Side-chain changes in a minibinder against superoxide dismutase

The target is superoxide dismutase from Rhodospirillales.

Target sequence: MKILLIARRSTEHTSEEFAPLLNKEAKQALEFMEDDFFREIYSMADGGGAVILAEADSLEDAEAKASNLPLVQAGMLHIEYIPLKAYRVFKQAADLLG

Starting binder sequence: SLNLSPEEKQEYREIAEVLARIGERMLAEDGEGEEEFEELKAAAEAFEADPADANAQAVFIEAAQRYVGKHHPSFRGIINSLQ

Predicted complex (target, then binder):
Amino acid sequence: MKILLIARRSTEHTSEEFAPLLNKEAKQALEFMEDDFFREIYSMADGGGAVILAEADSLEDAEAKASNLPLVQAGMLHIEYIPLKAYRVFKQAADLLG
Amino acid sequence: SLNLSPEEKQEYREIAEVLARIGERMLAEDGEGEEEFEELKAAAEAFEADPADANAQAVFIEAAQRYVGKHHPSFRGIINSLQ
């Protein structure tokens, strides 16, 4: 199933506190890309976090996997999970044309 | 930089290994990215053989940025943080 992850950095931590975890975070994110768990990842324009399009077996599976991110484990990143399904506008448009 | 700590060298080595596996899979599944991946693979092998070589570090980072920026653009920010 597809799940949107909205990941926001803690505002209570400094750049110096983030720095030692960034390479570990990068490695874990690349491993999730390798595993097809992270399909796409984008930075928020304001720099406050990232948005990830993920593929997982379930919401529980996505939560278990993403909890392994070093920044999540340090309490420096918080994730909202939004399960997704196919967009339905085309069915409504077809019914209107009928 | 030229003076990576032992931990940073190991982290870069591990990142190179993950990128190599991603690139091999992409070639096998899609047949895309062969040129940039061959450059990355060669640079990663040279870096893994001598992580203290500053030229090998720079060539690896540059090759990783080129490969990821072209074929995995949403992941570009991850590689751009390596310095």

None of these binders was made or assayed, and all structures and binding effects are computed predictions.

1. The binder mutation H72->N makes predicted binding much weaker than in the starting design, which serves as the reference. H72 lies in a binder loop and rests against target M33. The mutant cannot be placed reliably on the target, so what asparagine does in its stead is unclear.

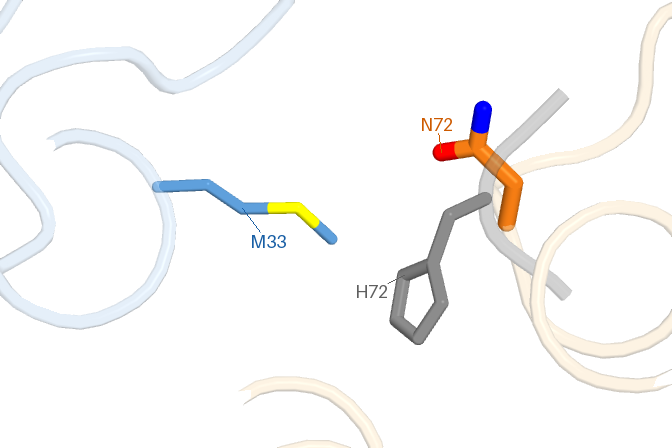
H72->N overlaid on the reference pose near target M33, with the old side chain gray, the new one orange and target residues blue. In every panel, a dashed line is a polar contact in that particular model; the description keeps to bonds found in a majority of the models.

2. With F75->M, in binder helix 4, the modelled interaction gets weaker. The phenylalanine ring lies across target M33, F38, R39, E40 and I41. Flexible methionine may cover this patch less well in the starting design, though the mutant's binding geometry is uncertain.

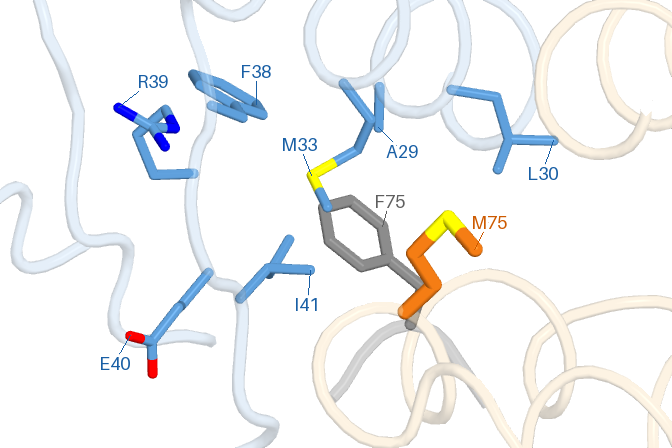
F75->M beside target L30, M33 and F38 through I41.

3. Together, I22->L and S74->A are expected to hurt considerably. In helix 1, binder I22 meets target M33 and E34, while binder S74 touches target E40 and Y42 and hydrogen-bonds to the I41 backbone. Alanine has no hydroxyl to offer, a plausible cost, but the mutations are not separated and no dependable complex emerges.

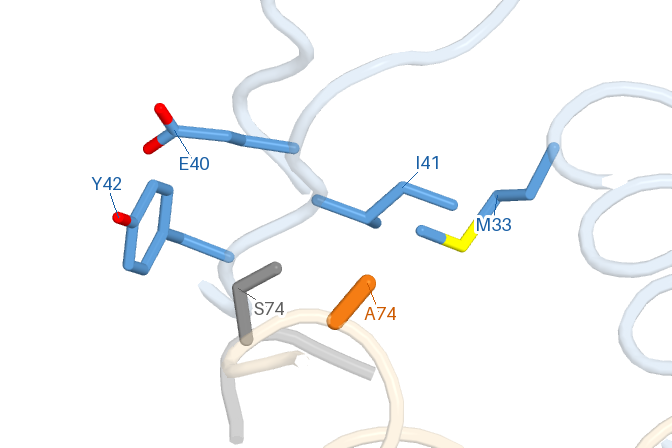
S74->A with target M33, E40, I41 and Y42.

4. Predicted binding is far weaker with F75->W. Tryptophan is still aromatic, but its double ring may be too bulky for the space phenylalanine fills between target M33 and the R39 to I41 strand. The model settles on no clear arrangement, and the starting design remains the reference.

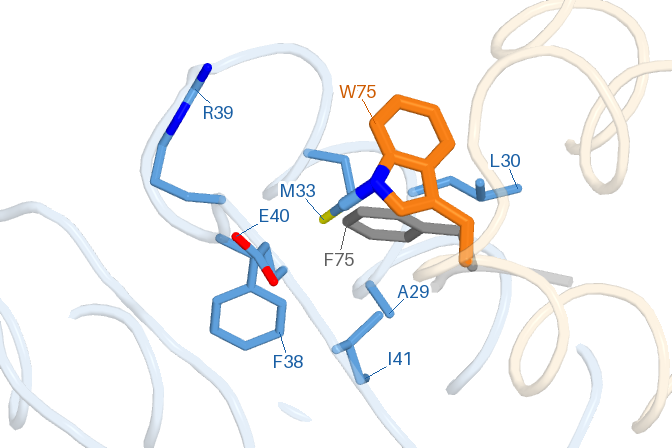
F75->W among target L30, M33 and F38 through I41.

5. R25->K, in helix 1, makes the modelled interaction stronger, and this mutant becomes the reference. Like arginine, lysine forms a salt bridge with target D36 and a hydrogen bond to the backbone of target E34. Binder I22 also gains contact with target L30, so the slimmer positive side chain may let the helix sit more snugly.

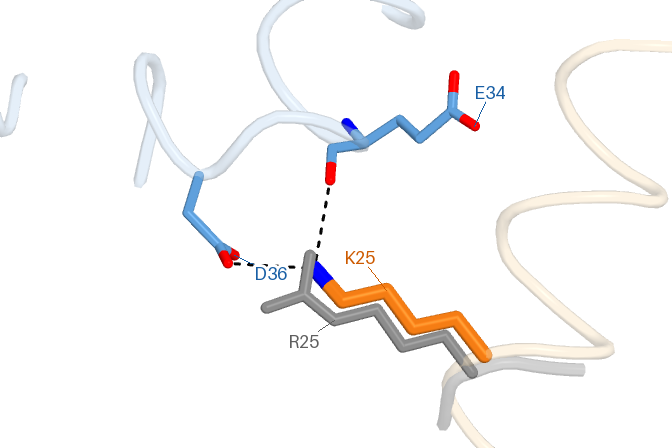
R25->K with target E34 and D36.

6. Pairing H72->W with I79->W leaves predicted binding much weaker. In the reference, binder H72 leans on target M33, and I79 in binder helix 4 only grazes target L30. Two large rings might crowd this area, but there is no trustworthy structure of the mutant complex to confirm it.

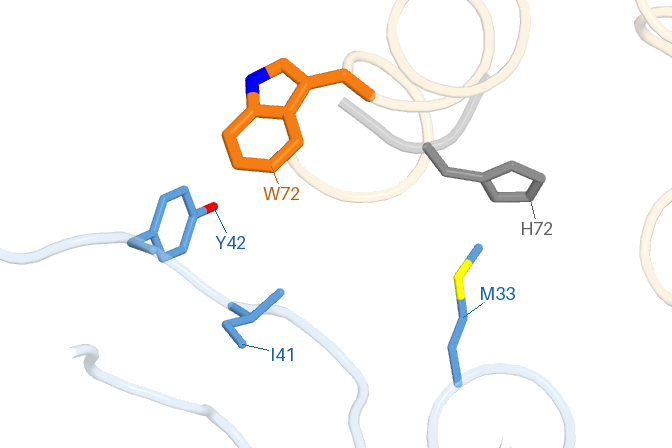
H72->W overlaid on the reference pose, with target M33, I41 and Y42.

7. E14->D and F75->V are jointly expected to help, and both enter the reference. In helix 1, the shorter aspartate preserves the salt bridge to target K27. Valine gives up target F38 through I41 but holds M33 and adds L30, both suitably nonpolar partners. Elsewhere, binder I15 gains target N23, binder S74 trades its packing against target Y42 for I41, and binder I22 and H72 lose their hold on target M33. Neither mutation can be credited alone.

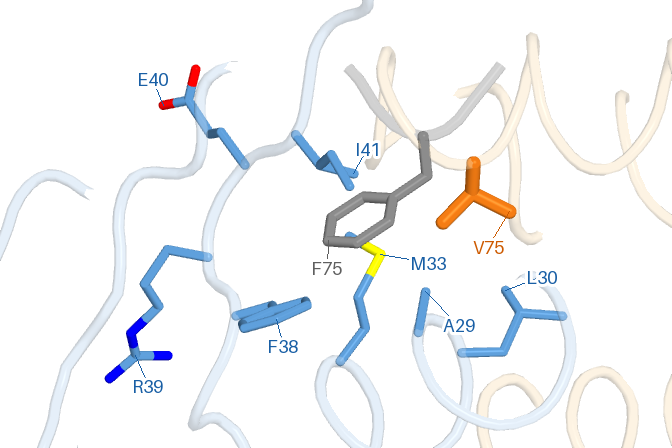
F75->V beside target L30, M33 and F38 through I41.

8. With E11->D and I15->K, both in helix 1, the modelled interaction gets much weaker. Aspartate retains the salt bridge to target K24 but stops packing against it. Where isoleucine lay against target N23 and K27, lysine hydrogen-bonds to N23 and stretches along A26, K27 and L30. Its charge may be unwelcome beside nonpolar residues and another lysine. Binder K25 also loses its hydrogen bond to target E34.

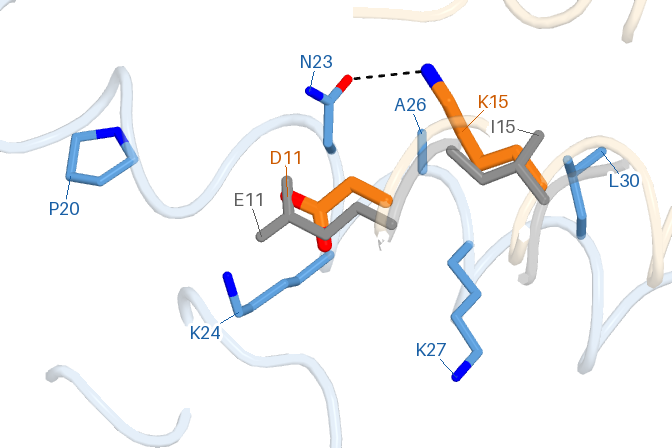
I15->K and E11->D facing target N23, K24, A26, K27 and L30.

9. The mutant carrying I15->H and I78->N has far weaker predicted binding. Binder I15 normally contacts target N23 and K27, and binder I78, in helix 4, covers target A26 and L30. Polar replacements probably suit these packing roles poorly, although the mutant's position on the target is unresolved.

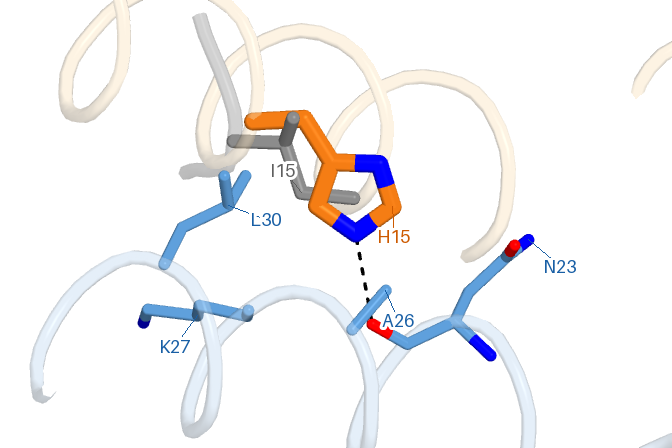
I15->H with target N23, A26, K27 and L30.

10. Y12->R with D14->F is expected to hurt badly. In helix 1, binder Y12 just brushes target N23, whereas binder D14 pairs with the positive charge of target K27. Phenylalanine cannot form that salt bridge, and arginine adds positive charge near a lysine-bearing target helix. Either could matter, as the model yields no reliable complex.

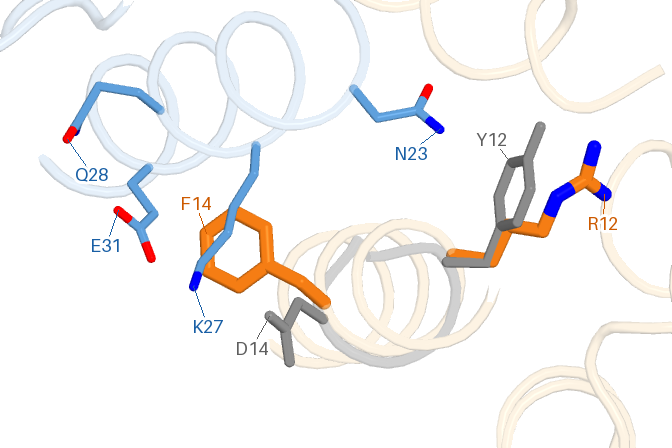
D14->F and Y12->R overlaid on the reference pose, with target N23, K27, Q28 and E31.

11. Predicted binding is stronger with D30->T, which is carried into the reference. Neither aspartate nor threonine at this position in binder helix 1 touches the target consistently, so the contacts do not explain the gain.

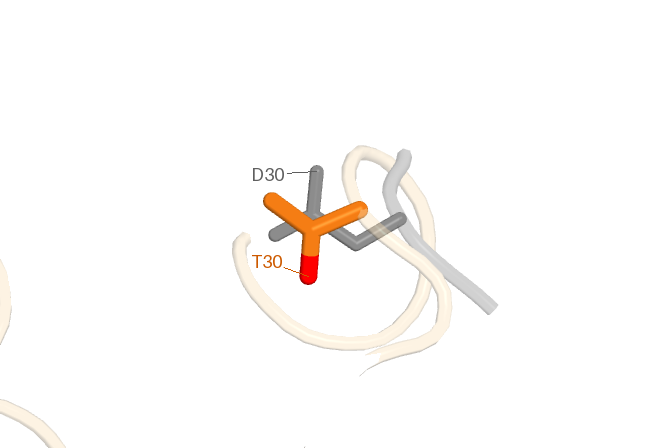
D30->T on the binder, with no target residue near enough to draw.

12. V75->M makes the modelled interaction much weaker. Methionine touches target L30 and M33 just as valine does, and binder I78 gains target A26, A29 and I41. However, binder S74 loses its packing and backbone hydrogen bond with target I41, and binder E11 loses its hydrogen bond to target N23. In this setting, the longer side chain may shift the binder off those polar anchors.

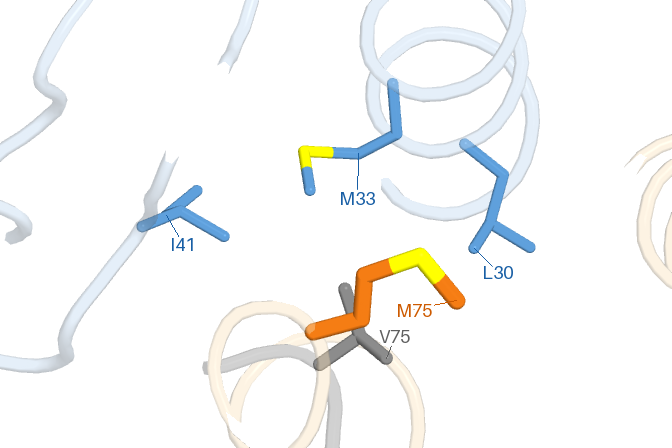
V75->M with target L30, M33 and I41.

13. E11->P is expected to hurt greatly. The glutamate hydrogen-bonds to target N23 and forms a salt bridge with target K24, while proline hardly reaches N23. Binder E7 loses its own bridge to K24 as well. Besides removing a charge, proline lacks a backbone NH and may distort helix 1.

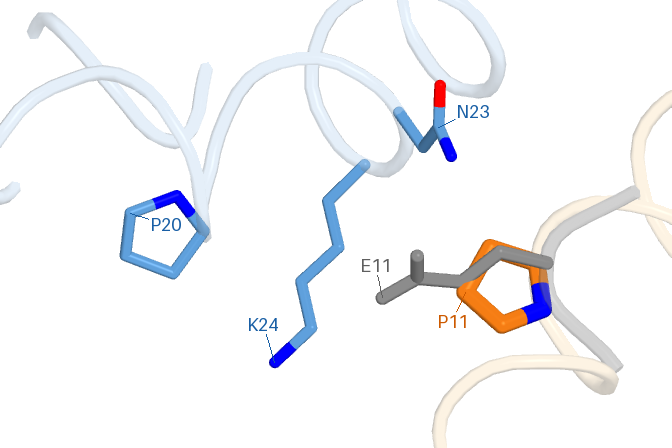
E11->P near target P20, N23 and K24.

14. With Y12->E, predicted binding is much weaker. In the current reference the tyrosine rests on target N23, which glutamate only skims. Further away, binder S74 stops packing against target E40 and I41, and binder V75 loses target L30. The ring may therefore help to orient the whole binder.

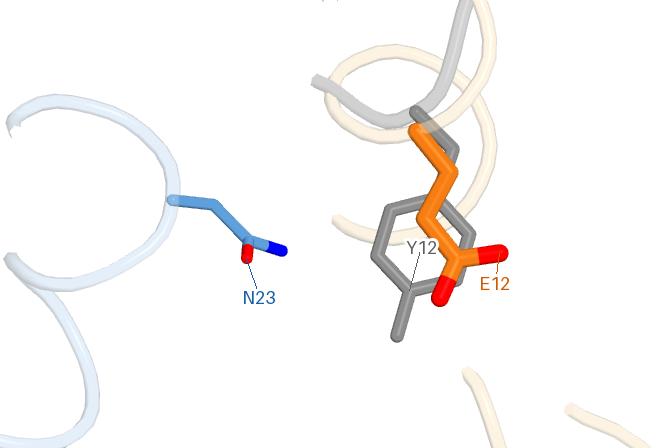
Y12->E beside target N23.

15. Combining I15->S and I78->M makes the modelled interaction far weaker. Small, polar serine keeps only faint contact with target N23, K27 and L30, where isoleucine sat against N23 and K27. Methionine extends from target L30 to A29 and I41, while binder V75 loses L30. The extra reach in helix 4 may not offset the thinner packing in helix 1, though either mutation could be responsible.

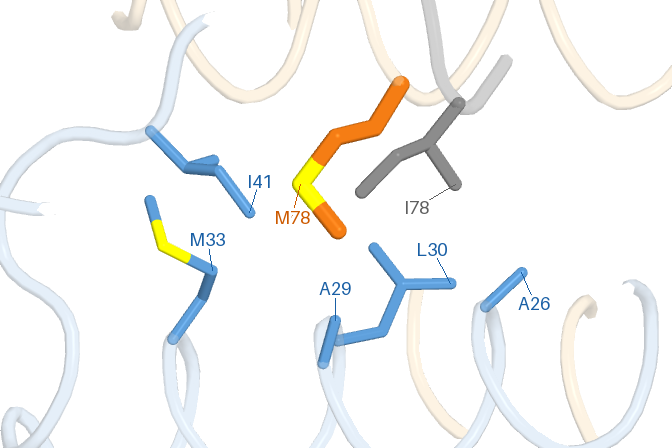
I78->M among target A26, A29, L30, M33 and I41.

16. Predicted binding is much weaker for I15->V plus I22->Y. Valine keeps target K27 but drops N23, and tyrosine meets target M33 in place of L30 and E34. Binder K25 and I78 gain some packing, yet the hydrogen bonds from binder E11 to target N23 and from binder S74 to target I41 vanish. As in mutant 12, added packing seems a poor exchange for those bonds.

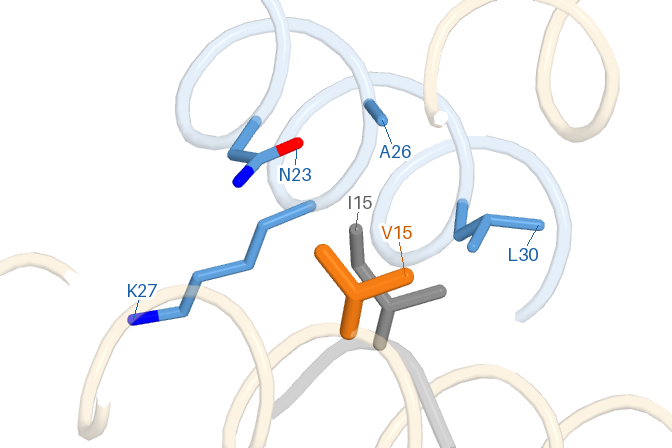
I15->V with target N23, A26, K27 and L30.

17. With H72->N and V75->M together, the modelled interaction gets stronger, giving a new reference. Histidine by now scarcely contacts target M33, whereas asparagine hydrogen-bonds to the backbone of target R39. Methionine keeps target M33 and releases L30, and binder I78 gains target A26. Each mutation alone is expected to hurt, in mutants 1 and 12. Mutant 12 differs from this one only at position 72, which suggests that the new loop anchor lets methionine fit.

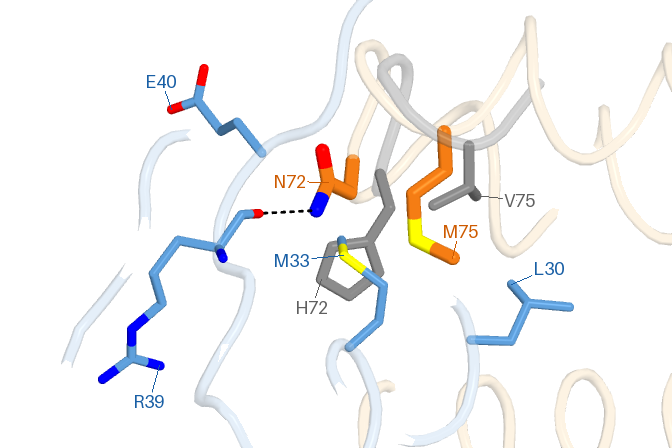
V75->M and H72->N with target L30, M33, R39 and E40.

18. R21->Y leaves predicted binding far weaker, so the reference stands. In binder helix 1, arginine lies against target E34 and forms a salt bridge with it. Neutral tyrosine cannot supply that charge pairing, a likely cause, although the mutant has no well-defined placement.

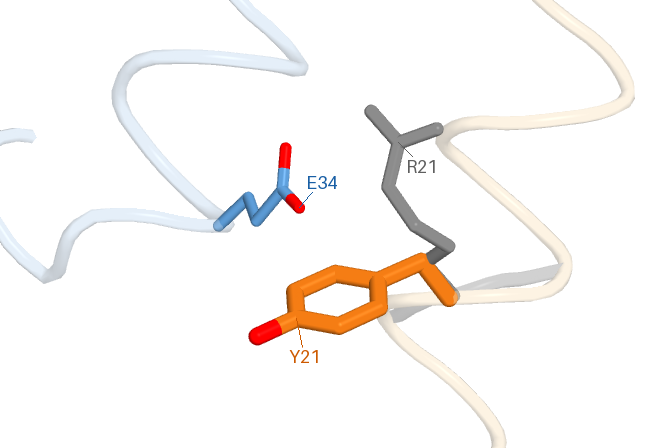
R21->Y beside target E34.

The best design overall is mutant 17, with much stronger predicted binding than the start. It differs from the starting binder by E14->D, R25->K, D30->T, H72->N and F75->M.

Final binder sequence: SLNLSPEEKQEYRDIAEVLARIGEKMLAETGEGEEEFEELKAAAEAFEADPADANAQAVFIEAAQRYVGKHNPSMRGIINSLQ

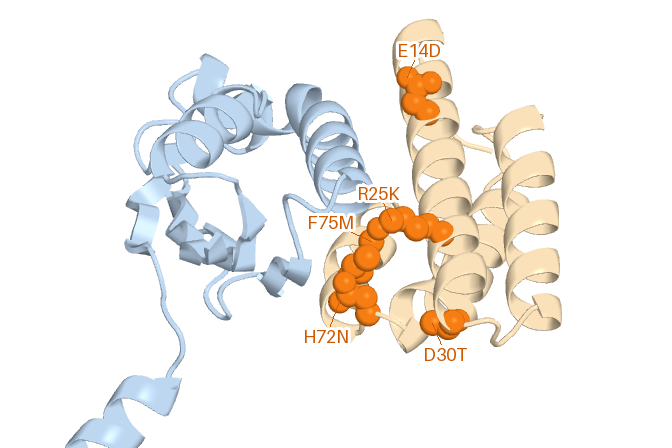
The final complex, with the target pale blue, the binder pale orange and side chains that differ from the start as orange spheres.

For this target, the predictions favor matched charges along binder helix 1. Acidic E7 and E11 face target K24, and binder D14 faces target K27, while basic R21 and K25 meet target E34 and D36. Between these, nonpolar binder I15, V18, L19, I22 and I78 cover the target helix around L30, and binder Y12 rests on target N23.

At the target strand, the models favor small polar side chains that bond to backbone: binder N72 to target R39, and binder S74 to target I41. Binder position 75 suits a nonpolar residue against target M33, with methionine favored only alongside N72. Threonine is preferred at binder position 30, for no evident reason. The predictions argue against tryptophan at 75, proline at 11, glutamate at 12 and removal of the salt bridges. Polar residues at 15 or 78 also look unfavorable, though that rests on paired mutations.